Researcher: A lone tryptophan sits in a loop of this site, among prolines, arginines and hydrophobic strand residues. The target is a cupin type-2 domain-containing protein from Actinomycetota, possibly just one domain of it.

Target: MQSWNLSEIQTPGGSRSPVVLRSDPGARAVLIVLEPGQALGDHQVKEGALVSVVDGAVRVESGGETIEGTAGCFFSFEADERRSIKSESGARLLMVFSPWPGEGHYRGERPSP

Starting minibinder: MRYSPNMTDEQLKQFVRELLEENKPEGSSFTDKDIENGARIIKNQGGTDDVLQLIVDVVFNQI

The two are predicted to dock like this:
Amino acid sequence: MQSWNLSEIQTPGGSRSPVVLRSDPGARAVLIVLEPGQALGDHQVKEGALVSVVDGAVRVESGGETIEGTAGCFFSFEADERRSIKSESGARLLMVFSPWPGEGHYRGERPSP
Amino acid sequence: MRYSPNMTDEQLKQFVRELLEENKPEGSSFTDKDIENGARIIKNQGGTDDVLQLIVDVVFNQI
Repeated sequence: MQSWNLSEIQTPGGSRSPVVLRSDPGARAVLIVLEPGQALGDHQVKEGALVSVVDGAVRVESGGETIEGTAGCFFSFEADERRSIKSESGARLLMVFSPWPGEGHYRGERPSP
Repeated sequence: MRYSPNMTDEQLKQFVRELLEENKPEGSSFTDKDIENGARIIKNQGGTDDVLQLIVDVVFNQI
């Protein structure tokens, strides 16, 4: 069993600071920290995505709809659903992608050393 | 280039540059800041395949 406190995970400063929590066949779990004014700009991924606001506030846009959320808000995206996630004040986000990886996430090869 | 935990800062930046160049989507670009951020992530979390995949996905907005 592995456990984390998502509110306490340390991230070095920088742009959209990511932390891998889990990555194996079936699911990827990532913590993303957005500093004030940072965003994940309009994009899509090949997986279903579950996004929890752990702390702070975000504005989420998808399909012409805009939802604002704070800690406790939870978003579900379909595979290939375009969205953006912006935070004026900063936010900590748990993201879970499943199935991992989705077909076509990489152009036939996974990045490796 | 293969990742090694004994890399100097400059070797690590060169490694990240090569990682991003090899994995950039057609028509995409990346900056020196992306390289610096990738290097910092590796220093913090290690240079495992999972971390390298995450760096690529964050830089190219696939997350």

Modeller: Every structure and outcome here is computed, with no measured affinity behind it. Each mutant is compared with the template, the best design so far. Swaps are always in the binder.

Researcher: Asn23 rests on target Pro111, while Asn61 hydrogen-bonds to the target's Gly41 backbone and touches its His43. Tell me if Asn23→Leu with Asn61→Ser compromises binding.

Modeller: Yes, predicted binding is compromised. Leu23 keeps the proline contact, but Ser61 seems too short to hold the hydrogen bond.

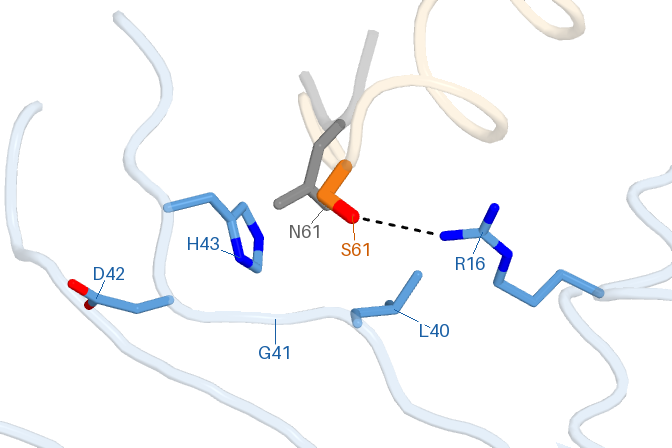
Asn61→Ser near target Gly41 and His43, with the old side chain gray, the new one orange and target residues blue. Dashes in these pictures mark polar contacts in a single prediction; the text counts only contacts that most of the models share.

Researcher: Asn37 grazes target Gly14 and Ser15, and Leu54 covers target Pro18, Val19, Val20 and Val30. Does Asn37→Met with Leu54→Ile hurt?

Modeller: No, predicted binding is essentially unchanged, so the template stays. Met37 meets Ser15, and Ile54 trades Val19 for target Arg28, still covering most of that hydrophobic strand patch.

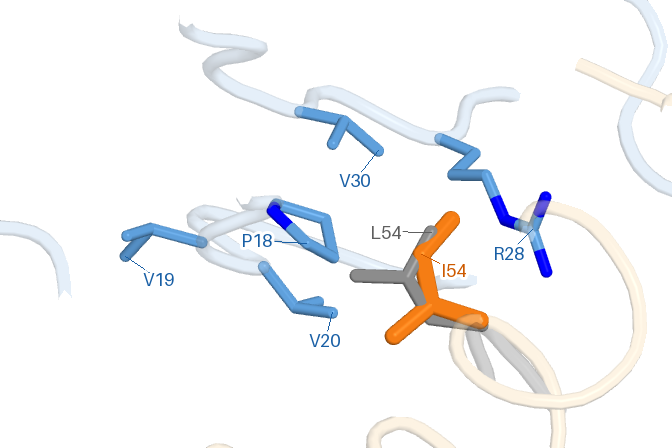
Leu54→Ile beside target Pro18, Val19, Val20, Arg28 and Val30.

Researcher: Next to Leu54's patch, Asp57 salt-bridges target Arg28 and hydrogen-bonds to target His105 and Tyr106. Is Leu54→Met with Asp57→Glu better, worse or a tie?

Modeller: Far worse, with no reliable pose predicted. Glutamate keeps the charge, but its extra length may disrupt that network. Methionine could equally be responsible.

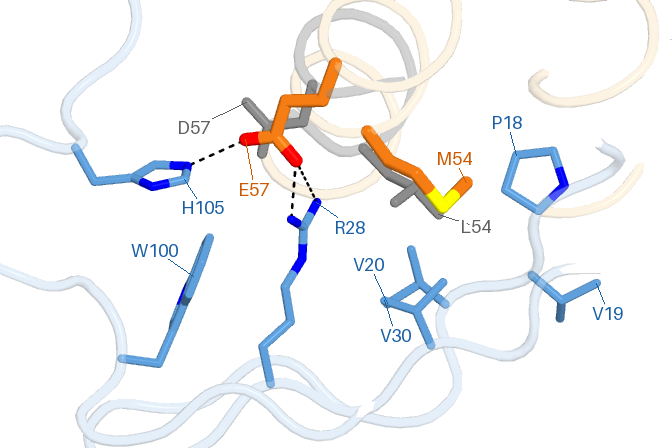
Leu54→Met and Asp57→Glu near target Val20, Arg28, Val30 and His105.

Researcher: Val58 lies against target Pro18. Predict how Val58→Ala, together with Asn37→Ile beside target Ser15, affects complex formation.

Modeller: It is predicted to be disfavoured. Ile37 touches Ser15, while Ala58 keeps Pro18 and makes a backbone hydrogen bond to target Arg16. Alanine may fill the space less well, though the swaps aren't separated.

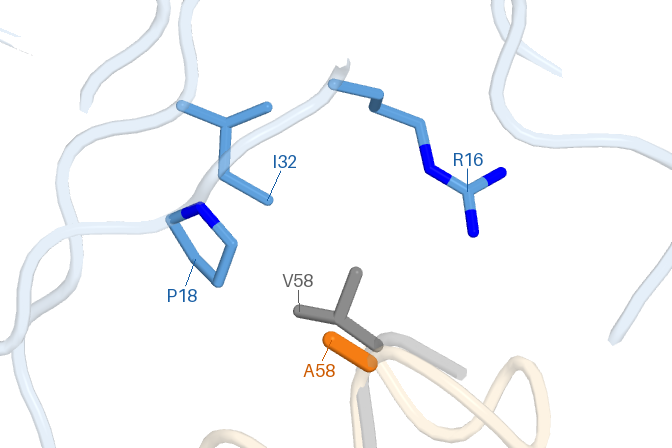
Val58→Ala beside target Arg16 and Pro18.

Researcher: The terminal Ile63 sits among target Val30, Ile32, Leu40 and Phe97, its backbone bonded to target His43. Tell me if Ile63→Met compromises binding.

Modeller: It doesn't; predicted binding strengthens, and this becomes the template. Met63 keeps Val30, Phe97 and the backbone bond, exchanging Ile32 and Leu40 for target Met95. A flexible, unbranched chain probably fits this hydrophobic pocket better.

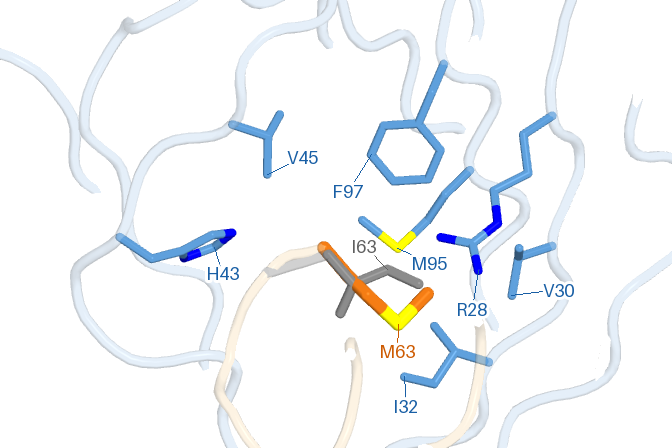
Ile63→Met among target Val30, Ile32, Met95 and Phe97.

Researcher: Asp49 lies against Ser112 and Pro113 in the target's tail. Does Asp49→Thr hurt?

Modeller: Yes, it hurts predicted binding. Thr49 only brushes the tail, and binder Gln53 loses its hydrogen bond to the target's Pro111 backbone, suggesting a looser hold there.

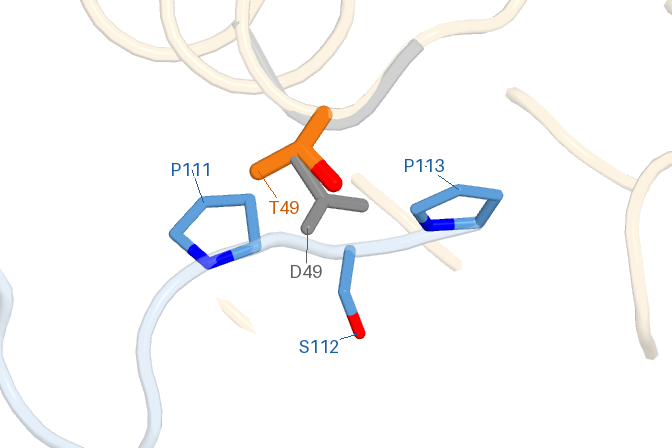
Asp49→Thr beside target Pro111, Ser112 and Pro113.

Researcher: Asp50 touches target Val20 and hydrogen-bonds to target Ser23, while Gln62 skims target Val45 and His105. How would you tag Asp50→Ala with Gln62→Arg?

Modeller: Worse, by prediction. Arg62 bonds to the His105 backbone, but that apparently doesn't make up for Ala50 giving up Ser23.

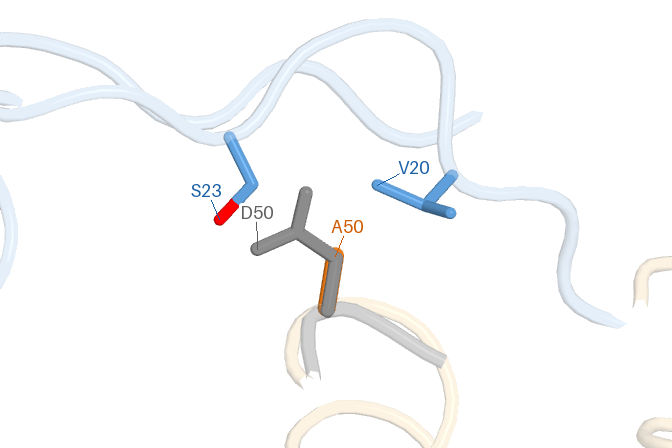
Asp50→Ala beside target Val20 and Ser23.

Researcher: Ile41 covers target Pro12 and Pro18. Gln53 touches target Tyr106, Arg110 and Pro111, bonding to that proline's backbone. What do you predict for Ile41→Met with Gln53→Glu?

Modeller: Complex formation is predicted to be strongly disfavoured. Glu53 salt-bridges target Arg28 but leaves Arg110 and Pro111. Met41 loses Pro12, and binder Gln45 loses target Pro18 and Val19, so the second helix may be seated less well.

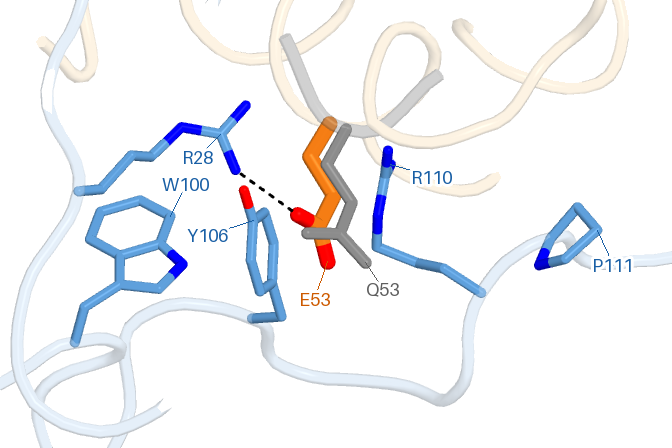
Gln53→Glu near target Arg28, Tyr106, Arg110 and Pro111.

Researcher: Lys24 hardly reaches target Arg107, and Met63 occupies the pocket. Tell me if Lys24→Arg with Met63→Ile compromises binding.

Modeller: Yes, it does in the prediction. Arg24 finds no lasting partner, and Ile63 loses target Met95, consistent with methionine fitting better.

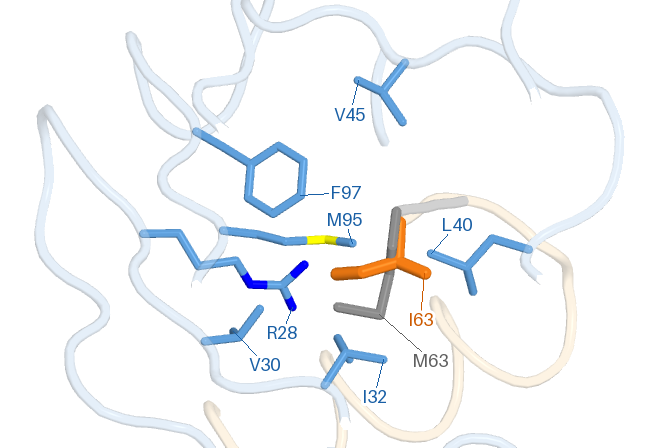
Met63→Ile among target Val30, Leu40, Met95 and Phe97.

Researcher: Does Asp50→Ala with Met63→Ile hurt, at the residues touching target Ser23 and Met95?

Modeller: Yes, predicted binding suffers. Ala50 cannot hydrogen-bond to Ser23, and Ile63 misses both Met95 and target Val30. Either loss could contribute.

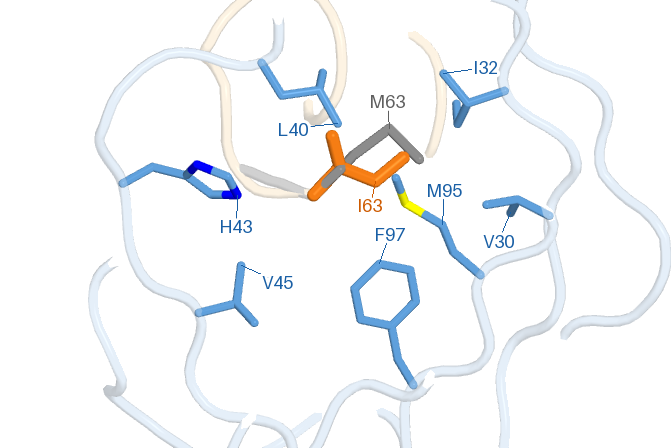
Met63→Ile among target Val30, Ile32, Leu40, Met95 and Phe97.

Researcher: And Asp50→Ala alone, at the residue bonded to target Ser23: better, worse or a tie?

Modeller: Predicted to be far worse. Ala50 scarcely meets the target, binder Gln53 loses target Arg110 and its Pro111 bond, and Met63 leaves target Phe97. Aspartate seems to steady this template. The contacts don't explain why the paired versions suffer less.

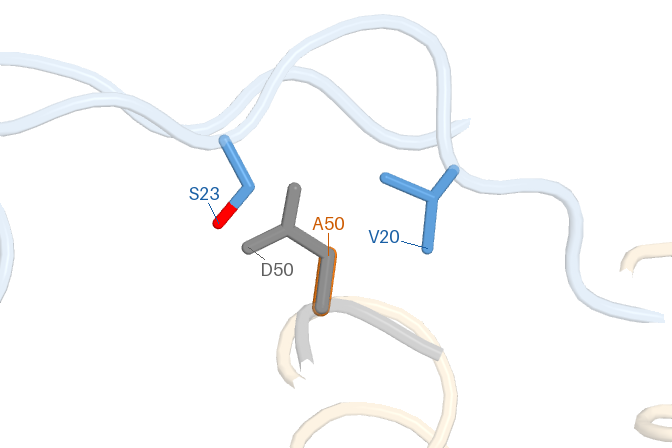
Asp50→Ala next to target Val20 and Ser23.

Researcher: Val58 touches target Pro18 and makes a backbone bond to target Arg16, while Gln62 remains peripheral. Predict the outcome of Val58→Ile with Gln62→Arg.

Modeller: Complex formation is predicted to be disfavoured. Ile58 lies against both residues but loses the bond, and Arg62 only skims the surface. The added bulk may fit poorly.

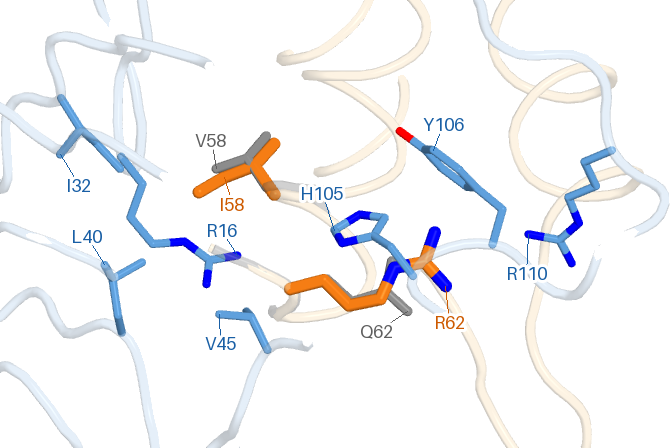
Val58→Ile and Gln62→Arg near target Arg16, Val45, His105 and Tyr106.

Researcher: Asn44 rests on target Pro12, and Asp49 on the tail. Tell me if Asn44→Leu with Asp49→Thr compromises binding.

Modeller: It doesn't; predicted binding strengthens, and both swaps enter the template. Leu44 covers target Thr11 as well as Pro12, while Thr49 again barely reaches the tail. Since threonine alone is unfavourable, the gain probably comes from leucine burying that loop's nonpolar surface.

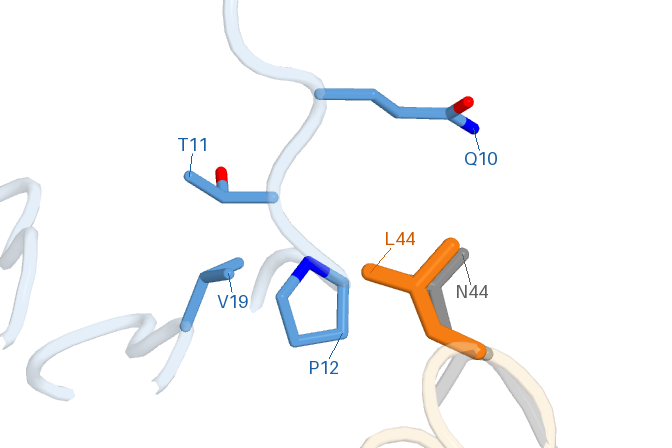
Asn44→Leu beside target Thr11 and Pro12.

Researcher: Asn61 still bonds to the target's Gly41 backbone, and Gln62 lies loosely near target His43 and His105. Does Asn61→Gly with Gln62→His hurt?

Modeller: Yes, badly: the prediction yields no trustworthy pose. Glycine removes the amide and may loosen the loop leading to Met63, though histidine could also contribute.

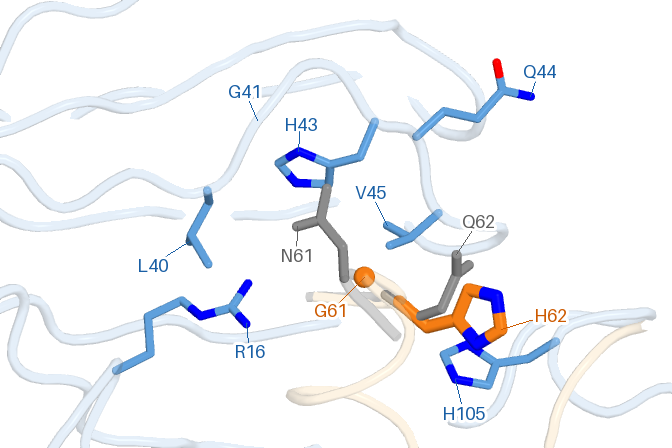
Asn61→Gly and Gln62→His near target Gly41, His43 and His105.

Researcher: Tyr3 lies on target Pro113. How would you tag Tyr3→Val, paired with the same Gln62→His?

Modeller: Far worse, again without a dependable predicted pose. Aromatic rings sit well on proline, and valine lacks one. But His62 is common to both mutants, so the cause remains open.

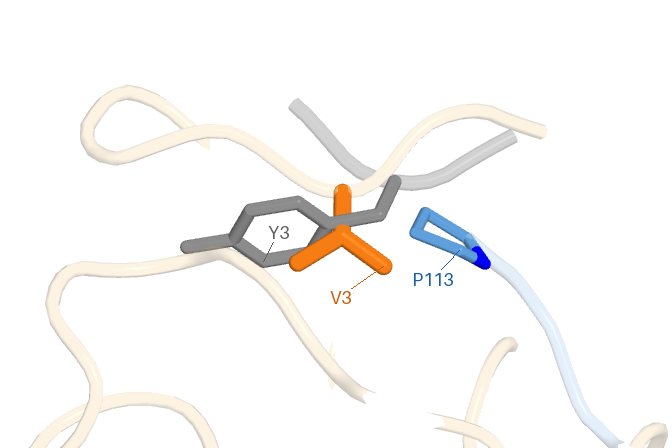
Tyr3→Val near target Pro113, with the mutant laid onto the template's pose.

Researcher: Gln45 touches target Val19 and bonds to the target's Val20 backbone, while Asp57 holds target Arg28, His105 and Tyr106. What do you predict for Gln45→Met with Asp57→Val?

Modeller: Complex formation is predicted to be strongly disfavoured, and the pose is uncertain. Neither nonpolar replacement can supply the original hydrogen bonds or salt bridge, which may explain it.

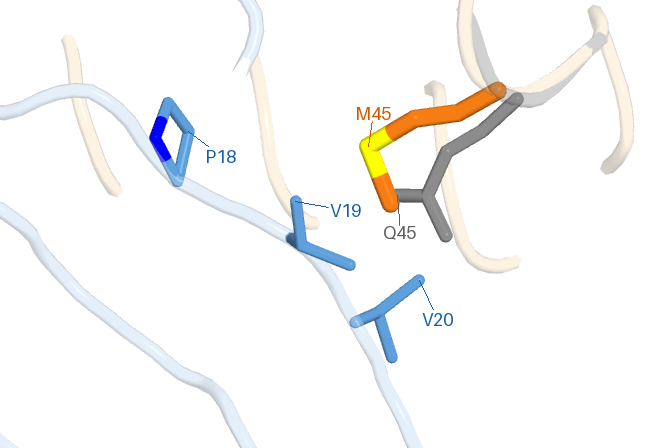
Gln45→Met near target Pro18, Val19 and Val20, with the mutant laid onto the template's pose.

Researcher: Arg40 touches target Pro12, and Val58 target Arg16 and Pro18. Tell me if Arg40→His with Val58→Met compromises binding.

Modeller: Yes, predicted binding is severely compromised. Both positions keep their partners, but Leu44 loses target Thr11 and Met63 loses target Phe97. One of the new side chains may shift the binder.

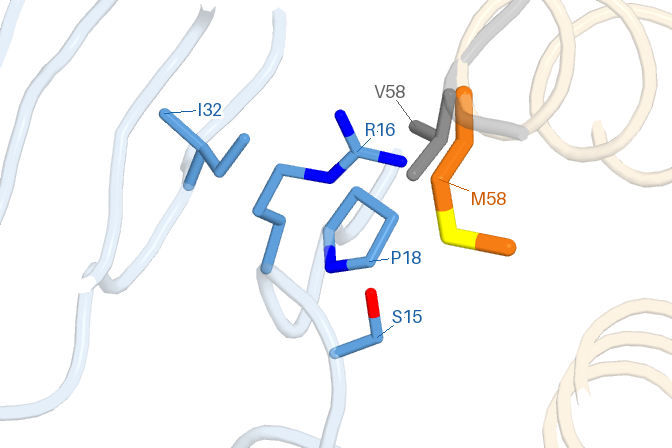
Val58→Met beside target Arg16 and Pro18.

Researcher: Asn37 grazes the target's Gly13 to Ser15 loop, and Gln45 bonds to its Val20 backbone. Does Asn37→Asp with Gln45→Glu hurt?

Modeller: Yes, predicted binding drops sharply. Asp37 bonds to the Ser15 backbone and Glu45 keeps glutamine's contacts, so contacts don't explain it. Partly burying charges without a positive partner could be costly.

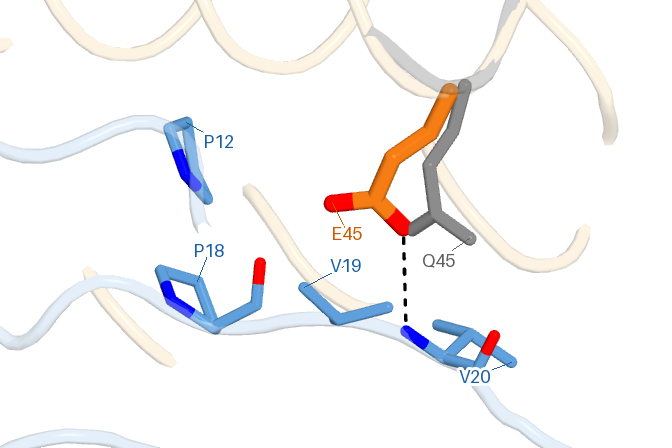
Gln45→Glu beside target Pro18, Val19 and Val20.

Researcher: In this template, Asp50 touches target Ser23 without a hydrogen bond, and Gln53 touches target Tyr106 and Pro111. Is Asp50→Ala with Gln53→Glu better, worse or a tie?

Modeller: Better, by prediction, so both are kept. Ala50 rests on target Val20. Glu53 retains Tyr106 and Pro111, hydrogen-bonds to target Trp100 and salt-bridges target Arg110. Each swap appears in poorer mutants of the previous template, so context matters. Removing Asp50 may spare Glu53 a like charge one helical turn away.

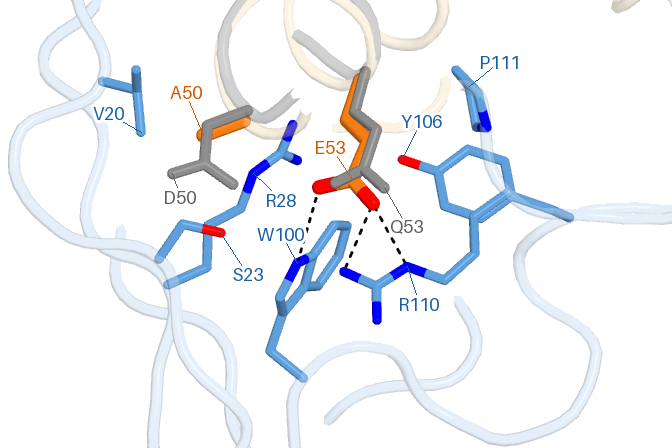
Gln53→Glu and Asp50→Ala near target Val20, Ser23, Trp100 and Arg110.

Researcher: Which design is best overall?

Modeller: That last mutant, carrying Asn44→Leu, Asp49→Thr, Asp50→Ala, Gln53→Glu and Ile63→Met. It is predicted to bind far better than the start, with a confidently modelled interface.

Final sequence: MRYSPNMTDEQLKQFVRELLEENKPEGSSFTDKDIENGARIIKLQGGTTAVLELIVDVVFNQM

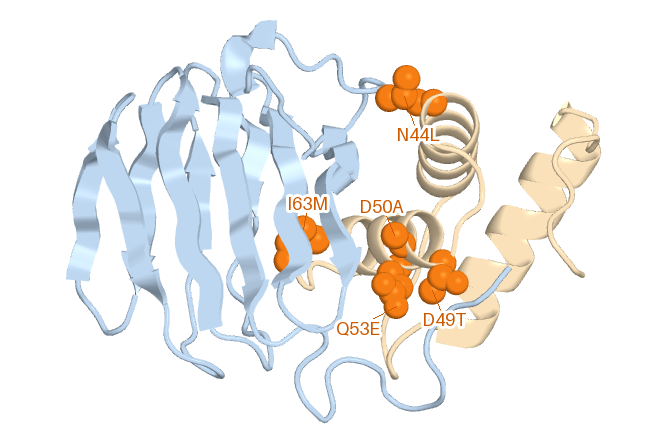
The final complex, with the target pale blue, the binder pale orange and side chains that differ from the start as orange spheres.

Researcher: What does this target want from a binder?

Modeller: The predictions favour hydrophobic side chains matched to each patch: Met63 in the target's Val30 and Phe97 pocket, leucine or perhaps isoleucine at 54 on the strand surface, Val58 on target Pro18, and Ile41 and Leu44 on the Pro12 loop.

Around these they favour precise polar contacts: Asp57 with target Arg28, His105 and Tyr106, the neutral amides Gln45 and Asn61 against target backbone, and Glu53, paired with Ala50, reaching target Trp100 and Arg110.

They argue against removing Asp50 alone, returning to Ile63, resizing Val58, shortening Asn61, altering Asp57 or Gln45, and putting arginine or histidine at 62. Most of those warnings come from paired swaps, so the individual causes remain uncertain.